Substitutions in an antibody Fv directed at an S100-Z-like protein

Target, protein S100-Z-like from Pseudophryne corroboree (possibly a single domain of it): MPTQLETALEEMIAVFYEFSKQEGNQNLLTKGELQKLLQEELKLPEWTQKDPSYVDIILKTVDENKDGQVSFEEYAKLVSRLIQSYHDFNQ

Starting antibody Fv: VH: EVQLVESGGGLVQPGGSLRLSCAASGFTFSSYEMHWVRQAPGKGLEWVAYIWAEFDTTSYADSVKGRFTISADTSKNTAYLQMNSLRAEDTAVYYCARDKYSFLGMAILAYWGQGTLVTVSS VL: DIQMTQSPSSLSASVGDRVTITCRASQSISDFLAWYQQKPGKAPKLLIYSANKLQSGVPSRFSGSGSGTDFTLTISSLQPEDFATYYCQQYNSLPPTFGQGTKVEIK

Structure prediction before any mutation:
């Protein structure tokens, strides 16, 4: 049986591909797929979803090659930032 | 330890200007949304503005748009509220507050300064 | 703007009483609601966020409930240090807006 941490890692990986397989290159998230991922997998206030600069900010922080798409490696960096943010949530 | 210290309040005539400062310490200043919230004497709380310095993002309450400007100097870990064309109804204690979360700020105001009083009177 | 209406405007209670304060939003805010405590001459202090999650360092006698438009802050056993004014605040939409406050006085 997988451990609690192994299960969490497998689910994080599955979430990436659930959204990246929808359009274009199935190994990359488009801006639209990233936006859907954030809207469906994180509980964010309505105002963050209506402001396109909010998604653009997130894209800028992880899109290292500036191609407007997010690789799994870049997604892992996003997850790291989210873990830090959620750590503050629980303090 | 997160600390926020407001300054710059005082007495000013209608139509005058004042600049408030919020000196911050104990966290990575640019990563958090910084908010101004005001409270008129004997009244409730009213959100005024926020800035997210890392991304140069701002928003304002309608009651202050065009008159107030929020800014930040990340080298000094300080947020500012420039208040122009002041009116009697701007009289309040002004608090700066930090959002609970870095990166995904939501306007959950987890840390507050002590406040600085602004009085607009003839 | 989303209007937040608190009830009652004030109340008096004895140490040990269960105190309930309500907050109603003019439209659905999901669970994007925070509660703050403010003592005279002091800044507000965050108590509850996400409608029912207790901020670190806040005593467990404070609890929150609700979603959508109707929310409740409960103090299960009122203590002398709980004399304060309590505010709800929505963060579903900009501008974030506060209720008018509920003053809790100890008998």
């Amino acid at each position: 049986m997988p451990t609690q941490l192994e299960t969490a890692l497998e689910e994080m990986i599955a979430v990436f591909y659930e959204f990246s397989k929808q359009e274009g290159n199935q190994n990359l998230l488009t801006k639209g797929e990233l936006q859907k991922l954030l809207q469906e997998e994180l509980k964010l206030p309505e105002w963050t979803q209506k402001d396109p600069s909010y998604v653009d900010i997130i894209l800028k922080t992880v899109d290292e090659n500036k191609d407007g798409q997010v690789s799994f490696e870049e997604y892992a960096k996003l997850v790291s930032r989210l873990i830090q943010s959620y750590h503050d949530f629980n303090q | 330890e997160v600390q926020l210290v407001e300054s710059g309040g005082g007495l000013v005539q209608p139509g005058g200007s004042l600049r408030l400062s919020c000196a911050a310490s104990g966290f990575t200043f640019s990563s958090y949304e910084m908010h101004w919230v005001r409270q008129a004497p004997g009244k409730g709380l009213e959100w005024v503005a926020y800035i997210w310095a890392e991304f140069d993002t701002t928003s304002y309450a309608d009651s202050v748009k065009g008159r107030f400007t929020i800014s930040a100097d990340t080298s000094k870990n300080t947020a500012y509220l420039q208040m122009n064309s002041l009116r009697a109804e701007d009289t309040a204690v002004y608090y700066c507050a930090r959002d609970k979360y870095s990166f995904l700020g939501m306007a959950i105001l987890a840390y507050w300064g002590q406040g600085t009083l602004v009085t607009v009177s003839s | 703007d989303i209007q937040m209406t608190q009830s009652p405007s004030s109340l008096s209670a004895s140490v040990g009483d269960r105190v309930t304060i309500t907050c109603r939003a003019s439209q659905s805010i999901s669970d994007f609601l925070a509660w703050y405590q403010q003592k005279p001459g002091k800044a507000p202090k965050l108590l509850i966020y996400s409608a029912n999650k207790l901020q670190s360092g806040v005593p467990s006698r404070f609890s929150g409930s609700g979603s959508g438009t109707d929310f409740t802050l409960t103090i299960s056993s009122l203590q002398p240090e709980d004399f304060a004014t309590y505010y709800c605040q929505q963060y579903n939409s900009l501008p974030p807006t506060f209720g008018q406050g509920t003053k809790v006085e100890i008998k």

The site on the target comprised a loop and the start of a helix (Leu42 to Trp47), a helical stretch from Tyr54 to Thr61, and the C-terminal region from Leu78 to Gln91. Residues are numbered sequentially along each chain, without an antibody numbering scheme, and binder residues are labelled heavy or light. All structures were computed, and the binding outcomes are predictions drawn from them rather than measurements. Each variant was built on the current lead, initially the starting Fv, and compared with it.

(1) With light F32D in place, the binder was predicted to hold the target far more loosely. Light Phe32, in CDR-L1, had rested against target Lys43, Leu44 and Pro45, whereas the variant could not be placed reliably on the target. A small, charged side chain probably could not replace the ring's broad contact with this loop. The substitution was discarded.

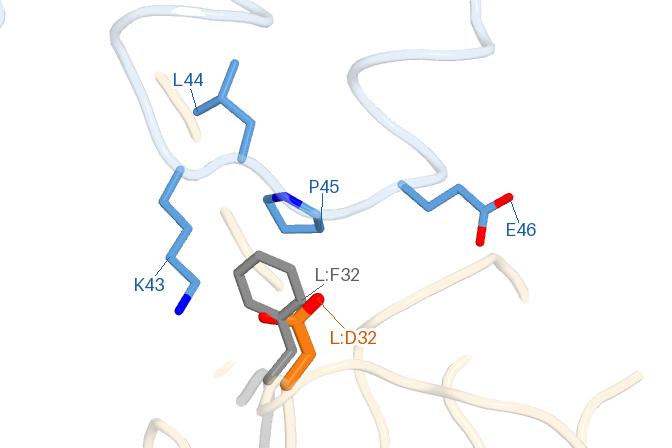
Light F32D near target Lys43 to Glu46, with the old side chain gray, the new one orange and target residues blue. Throughout, dashed lines are the polar contacts of just the one model drawn; the text counts only contacts that most of the models share.

(2) The light S93I variant was predicted to associate more readily than the current lead. In CDR-L3, both serine and isoleucine only grazed target Glu46 and Trp47, so direct contacts did not explain the gain. Nearby, light Asn92 traded a hydrogen bond to the Glu46 side chain for one to its backbone, and heavy Tyr50 met target Trp47. This variant became the lead.

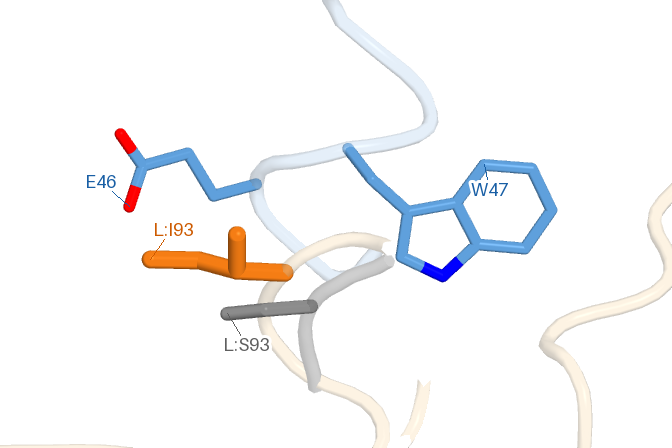
Light S93I beside target Glu46 and Trp47.

(3) Between the current lead and heavy L104M, neither was clearly the better predicted binder. Heavy Leu104, in CDR-H3, had touched target Tyr54, Ile58 and Leu82; methionine exchanged Leu82 for Leu44. One flexible hydrophobic side chain apparently served as well as the other, and leucine was retained.

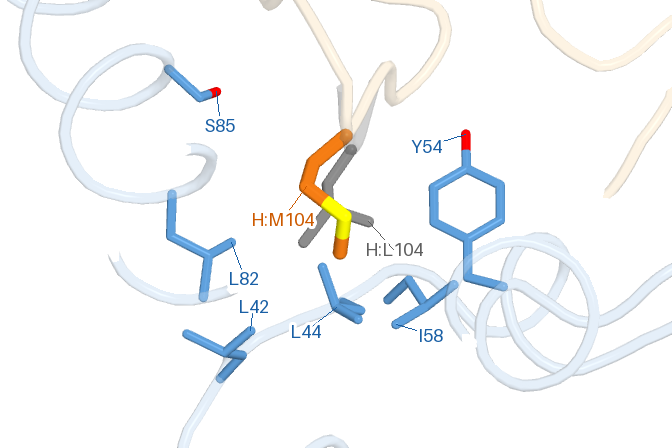
Heavy L104M among target Leu44, Tyr54, Ile58 and Leu82.

(4) Heavy F103W weakened predicted binding. Heavy Phe103, in CDR-H3, had nestled among target Ile58, Leu78, Arg81 and Leu82. Tryptophan kept these neighbours, reached Ile57 and hydrogen-bonded to Thr61, but heavy Trp52 lost target Tyr54 and heavy Leu104 lost target Leu82. The larger ring may have displaced the surrounding residues, and it was not adopted.

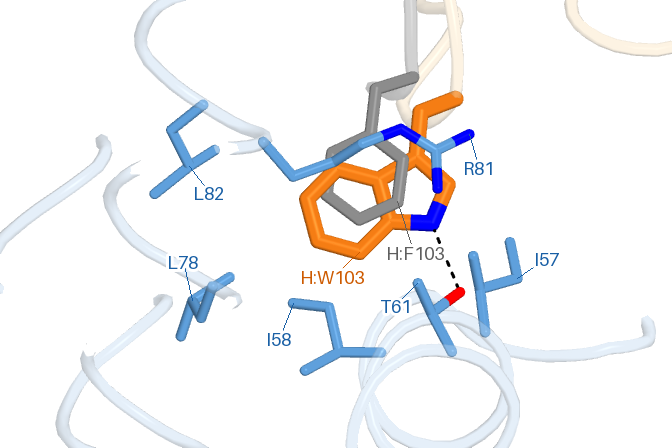
Heavy F103W among target Ile57, Ile58, Thr61, Leu78, Arg81 and Leu82.

(5) For heavy F103Y/L104Q, the prediction was much worse. Heavy Tyr103 hydrogen-bonded to target Thr61 but no longer touched Leu82. Heavy Gln104 left target Tyr54 and Ile58 and formed hydrogen bonds to Ser85 and Tyr86. These bonds probably failed to repay the cost of burying polar groups in a hydrophobic patch, although the two effects could not be separated. Both substitutions were dropped.

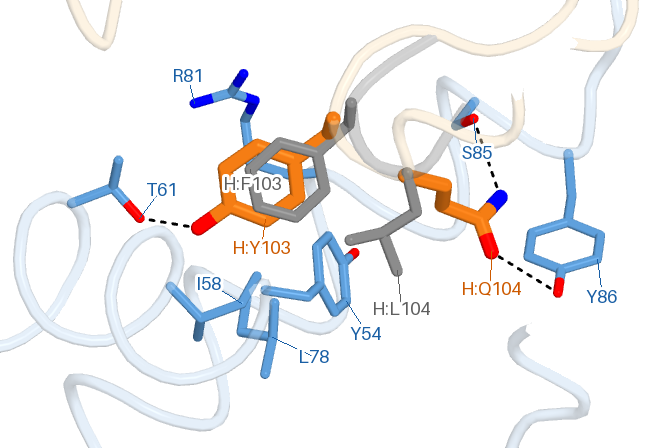
Heavy F103Y/L104Q with target Tyr54, Ile58, Thr61, Ser85 and Tyr86.

(6) Once heavy Y101Q/light F32Y was introduced, the modelled binder held the target more tightly. Heavy Gln101, in CDR-H3, kept the former tyrosine's contact with target Phe89 and added a hydrogen bond to Ser85. Light Tyr32 preserved the ring contacts with target Lys43 to Pro45 while hydrogen-bonding to Lys43 and the Leu44 backbone. Heavy Ser102 and Lys100 also gained hydrogen bonds, to target Asp88 and the Gln91 backbone respectively. Adding polar bonds while keeping existing packing may explain the gain, but neither substitution was tested alone. Both were carried forward.

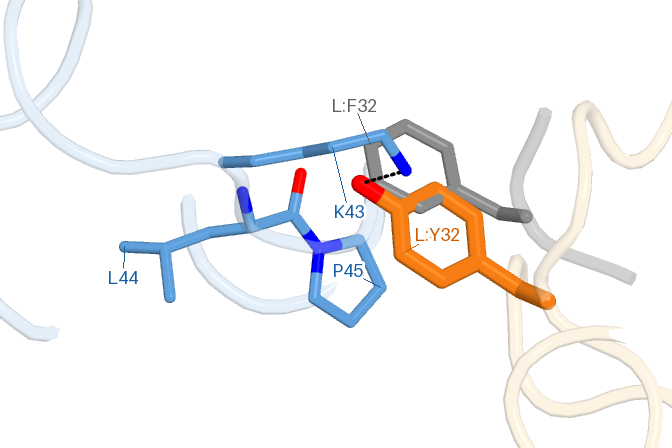
Light F32Y against target Lys43, Leu44 and Pro45.

(7) The heavy L104I/M106S variant was expected to associate less readily than the current lead. Heavy Ile104 kept target Leu82 and reached Tyr86, but met Tyr54 only through a backbone hydrogen bond. Heavy Met106, also in CDR-H3, had lain against target Pro45, which serine did not reach. Lost nonpolar contact at either position could have been responsible, and the lead was unchanged.

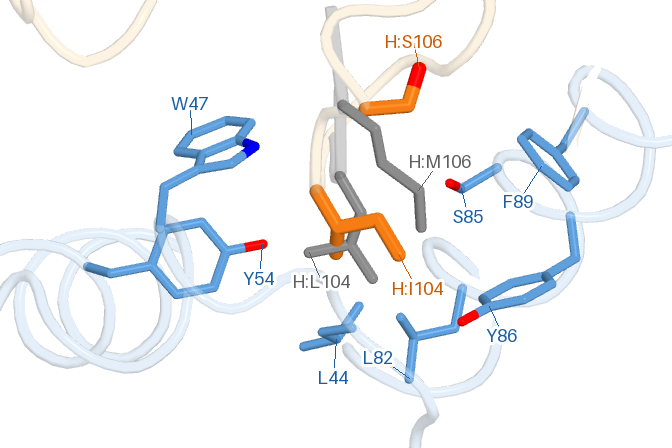
Heavy L104I/M106S with target Trp47, Tyr54, Leu82, Tyr86 and Phe89.

(8) Of the current lead and heavy M106V/light N92F, the lead was the better predicted binder. Heavy Val106 still touched target Pro45. Light Phe92 lay against target Glu46 and kept a backbone pairing with it, but lost the asparagine's other hydrogen bonds to Glu46 and the backbone pairing with Trp47. The amide seemed better suited to this polar edge, though valine may have contributed. Neither was kept.

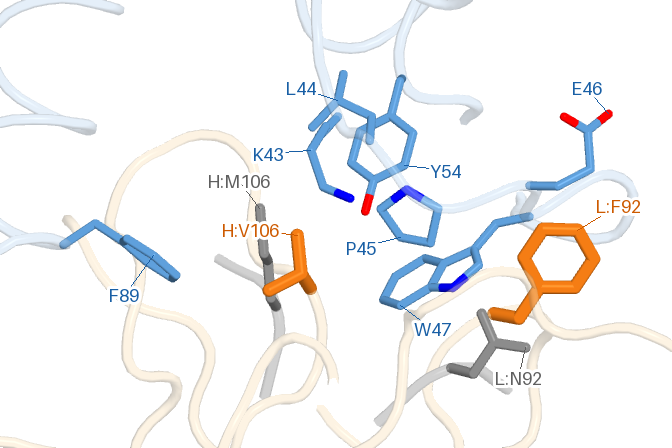
Light N92F and heavy M106V near target Pro45, Glu46 and Trp47.

(9) Light S30H/Y32R made predicted binding much weaker. Light His30 hydrogen-bonded to target Glu46, where serine had only skimmed Lys43. Light Arg32 touched target Pro45 and bonded to the Lys43 backbone but lost the ring's packing against Lys43 and Leu44. The salt bridge from light Asp31 to target Lys43 also disappeared. Together with F32D, this suggested that position 32 needed a ring, although the histidine's share was unknown. The pair was rejected.

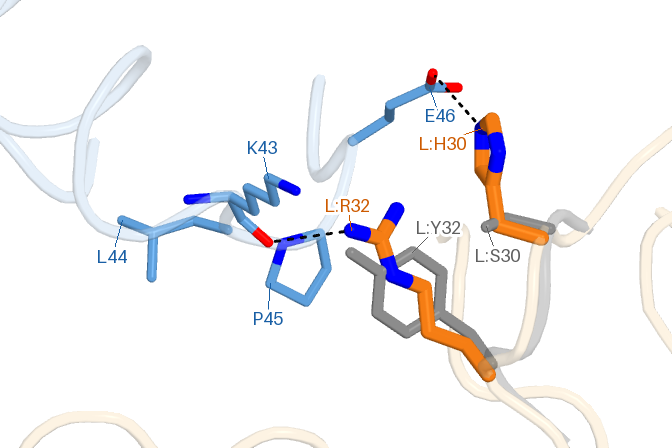
Light S30H/Y32R along target Lys43 to Glu46.

(10) In a word, the prediction for light Y49W/S50I was worse. At framework position 49, tryptophan still touched target Phe89 but lost the tyrosine's hydrogen bond to its backbone. Light Ile50, in CDR-L2, reached target Lys43, whereas serine had made little contact. Light Tyr32 lost its hydrogen bond to Lys43, and light Lys53 left Phe89. The added bulk may have disturbed these neighbours, and both substitutions were set aside.

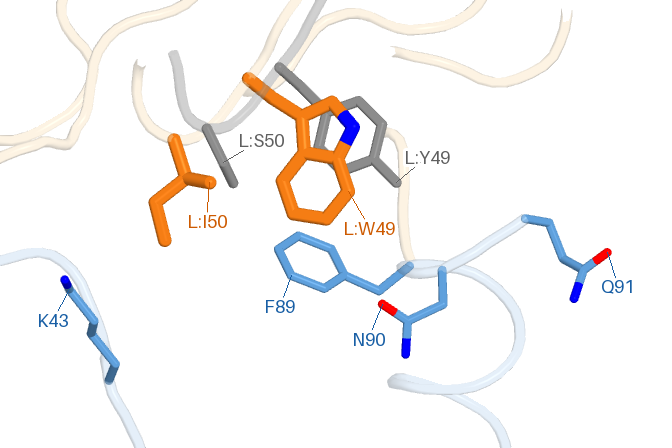
Light Y49W/S50I with target Lys43 and Phe89 to Gln91.

(11) With light S30E, the binder was predicted to hold the target about as before. Glutamate, like serine, scarcely reached target Lys43 and formed no salt bridge. An opposite charge merely placed nearby appeared to offer little, and serine was retained.

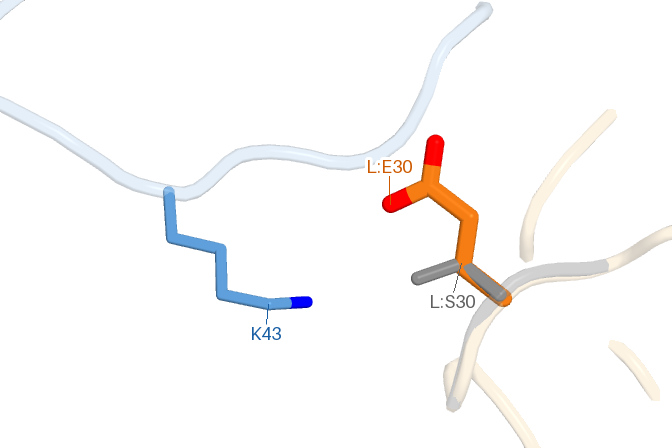
Light S30E near target Lys43.

(12) The heavy E33W/K100H variant was computed to associate less readily than the current lead. Heavy Trp33, in CDR-H1, replaced a hydrogen bond to target Tyr54 with packing against Trp47 and Tyr54. Heavy His100 stayed against target Phe89 but lost the lysine's bond to the Gln91 backbone. The new aromatic contact apparently did not offset the other changes, whose separate effects were unknown. The lead stood.

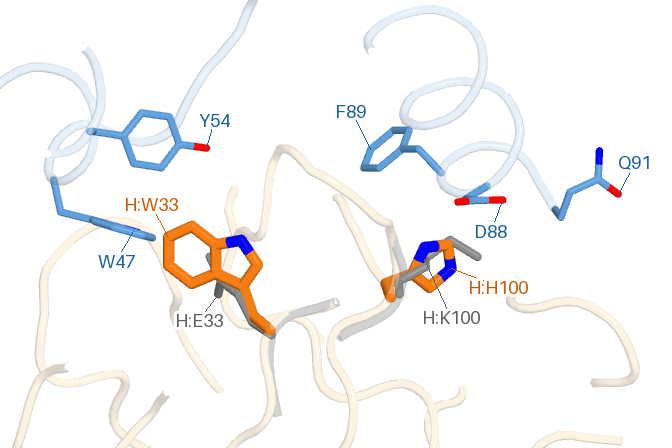
Heavy E33W/K100H with target Trp47, Tyr54, Phe89 and Gln91.

(13) Between the current lead and heavy F55V, the variant was the better predicted binder. In CDR-H2, phenylalanine had covered target Ile57 and Thr61; valine touched Ile57 and Lys60, while heavy Trp52 took over Thr61. The smaller side chain may have let this loop settle against the helix. Heavy Leu104 shifted from target Tyr54 to Tyr86, and heavy Glu33 and Gly105 lost their hydrogen bonds to Tyr54, suggesting that these were dispensable. The variant became the lead.

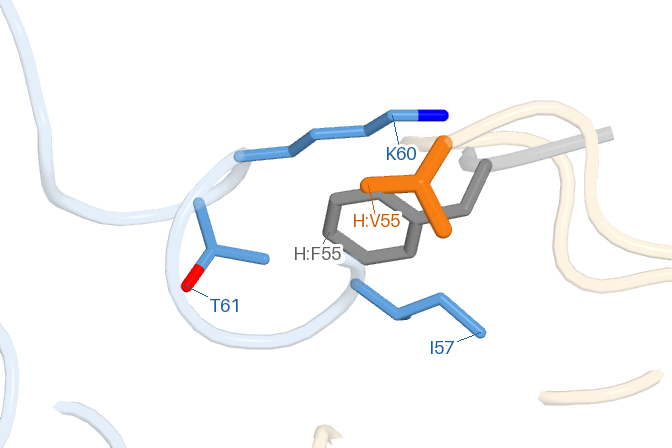
Heavy F55V beside target Ile57, Lys60 and Thr61.

(14) Heavy F103N/G105S weakened predicted binding. Heavy Asn103 hydrogen-bonded to target Arg81 but gave up Ile58, Thr61, Leu78 and Leu82. Heavy Ser105 pressed closer to target Trp47 than glycine had, and its backbone bonded to Tyr54. Vacating the hydrophobic pocket was the likelier cause, though it was not isolated. Neither substitution was kept.

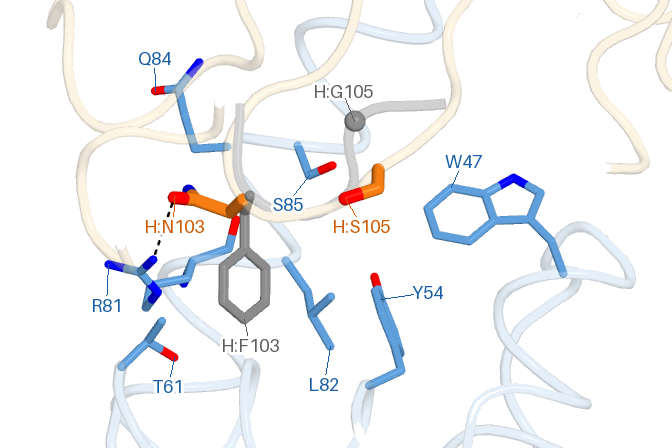
Heavy F103N/G105S with target Trp47, Tyr54, Thr61, Arg81 and Leu82.

(15) The predicted effect of heavy F103L was essentially neutral. Leucine retained target Thr61, Arg81 and Leu82 without reaching Ile58 or Leu78. Heavy Ser102 lost its bonds to target Asp88, while heavy Lys100 gained one to that residue's backbone. Nonpolar character thus seemed to matter more in this pocket than aromaticity. Phenylalanine remained in the lead.

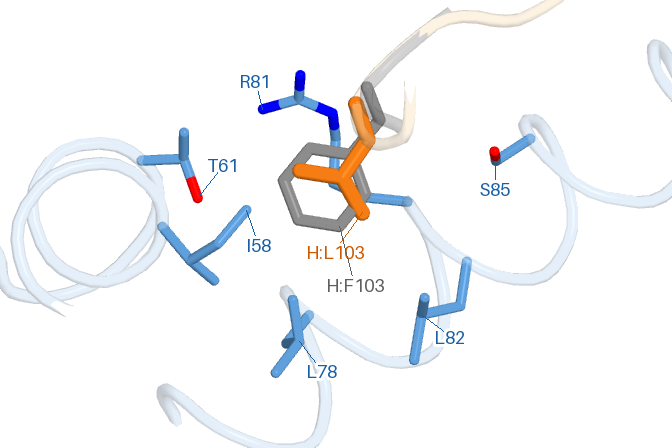
Heavy F103L among target Ile58, Thr61, Leu78, Arg81 and Leu82.

(16) With light Y91N, the binder was expected to hold the target much as before. This CDR-L3 tyrosine had touched target Pro45 in the starting complex, but in the current lead it only brushed Pro45 and Trp47, as did asparagine. Little contact was therefore at stake, and tyrosine was retained.

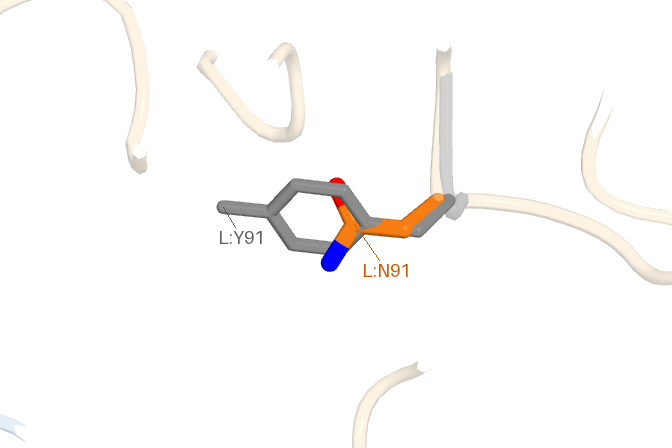
Light Y91N, with no target residue close enough to be drawn.

(17) The heavy W52Y/F103D variant was predicted to associate far less readily than the current lead. Heavy Tyr52, in CDR-H2, kept target Ile57 but lost Thr61. Heavy Asp103 formed a salt bridge with target Arg81 while abandoning the rest of the pocket, and heavy Ser102 lost its bonds to target Asp88. The charge pair probably could not replace hydrophobic burial, although the smaller ring at position 52 may have added to the loss. Both were discarded.

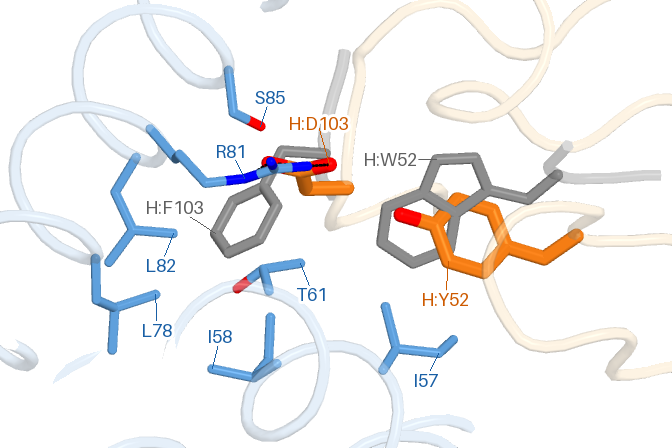
Heavy W52Y/F103D with target Ile57, Thr61, Leu78, Arg81 and Leu82.

The best design overall was the lead from variant 13, carrying heavy F55V/Y101Q and light F32Y/S93I. It was predicted to bind far better than the starting Fv, and its interface was modelled with confidence.

Final sequence: VH: EVQLVESGGGLVQPGGSLRLSCAASGFTFSSYEMHWVRQAPGKGLEWVAYIWAEVDTTSYADSVKGRFTISADTSKNTAYLQMNSLRAEDTAVYYCARDKQSFLGMAILAYWGQGTLVTVSS VL: DIQMTQSPSSLSASVGDRVTITCRASQSISDYLAWYQQKPGKAPKLLIYSANKLQSGVPSRFSGSGSGTDFTLTISSLQPEDFATYYCQQYNILPPTFGQGTKVEIK

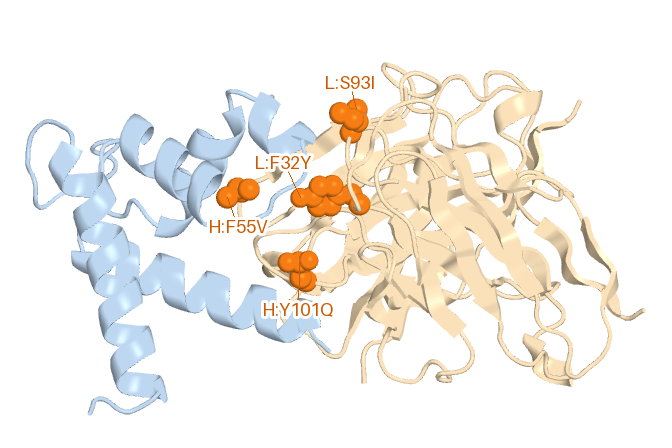
The final complex, with the target pale blue, the binder pale orange and side chains that differ from the start shown as orange spheres.

The predictions favored a hydrophobic centre in CDR-H3. Phenylalanine or leucine at heavy 103 suited the pocket formed by target Ile58, Thr61, Leu78, Arg81 and Leu82, and leucine or methionine suited heavy 104. Against the helix bearing target Ile57, valine at heavy 55 was preferred to phenylalanine, alongside heavy Trp52. The target's Lys43 to Pro45 loop appeared to need an aromatic ring at light 32, supported in the final design by the light Asp31 salt bridge and by heavy Met106 against Pro45. Isoleucine was favored over serine at light 93, for reasons that remained unclear.

Around this centre, the favored design used hydrogen-bonding side chains: heavy Gln101 and Ser102 toward target Ser85 and Asp88, heavy Lys100 and light Tyr49 toward the target's C-terminal backbone, and light Asn92 toward Glu46. Most of these were probed only in pairs, and Ser102 not at all. Light 30 and 91 each tolerated the single substitution tried. The predictions disfavored tryptophan at heavy 103, variants with polar or charged residues at heavy 103 or 104, and variants with a charge at light 32. New hydrogen bonds or salt bridges generally did not help when they came at the expense of existing hydrophobic contact.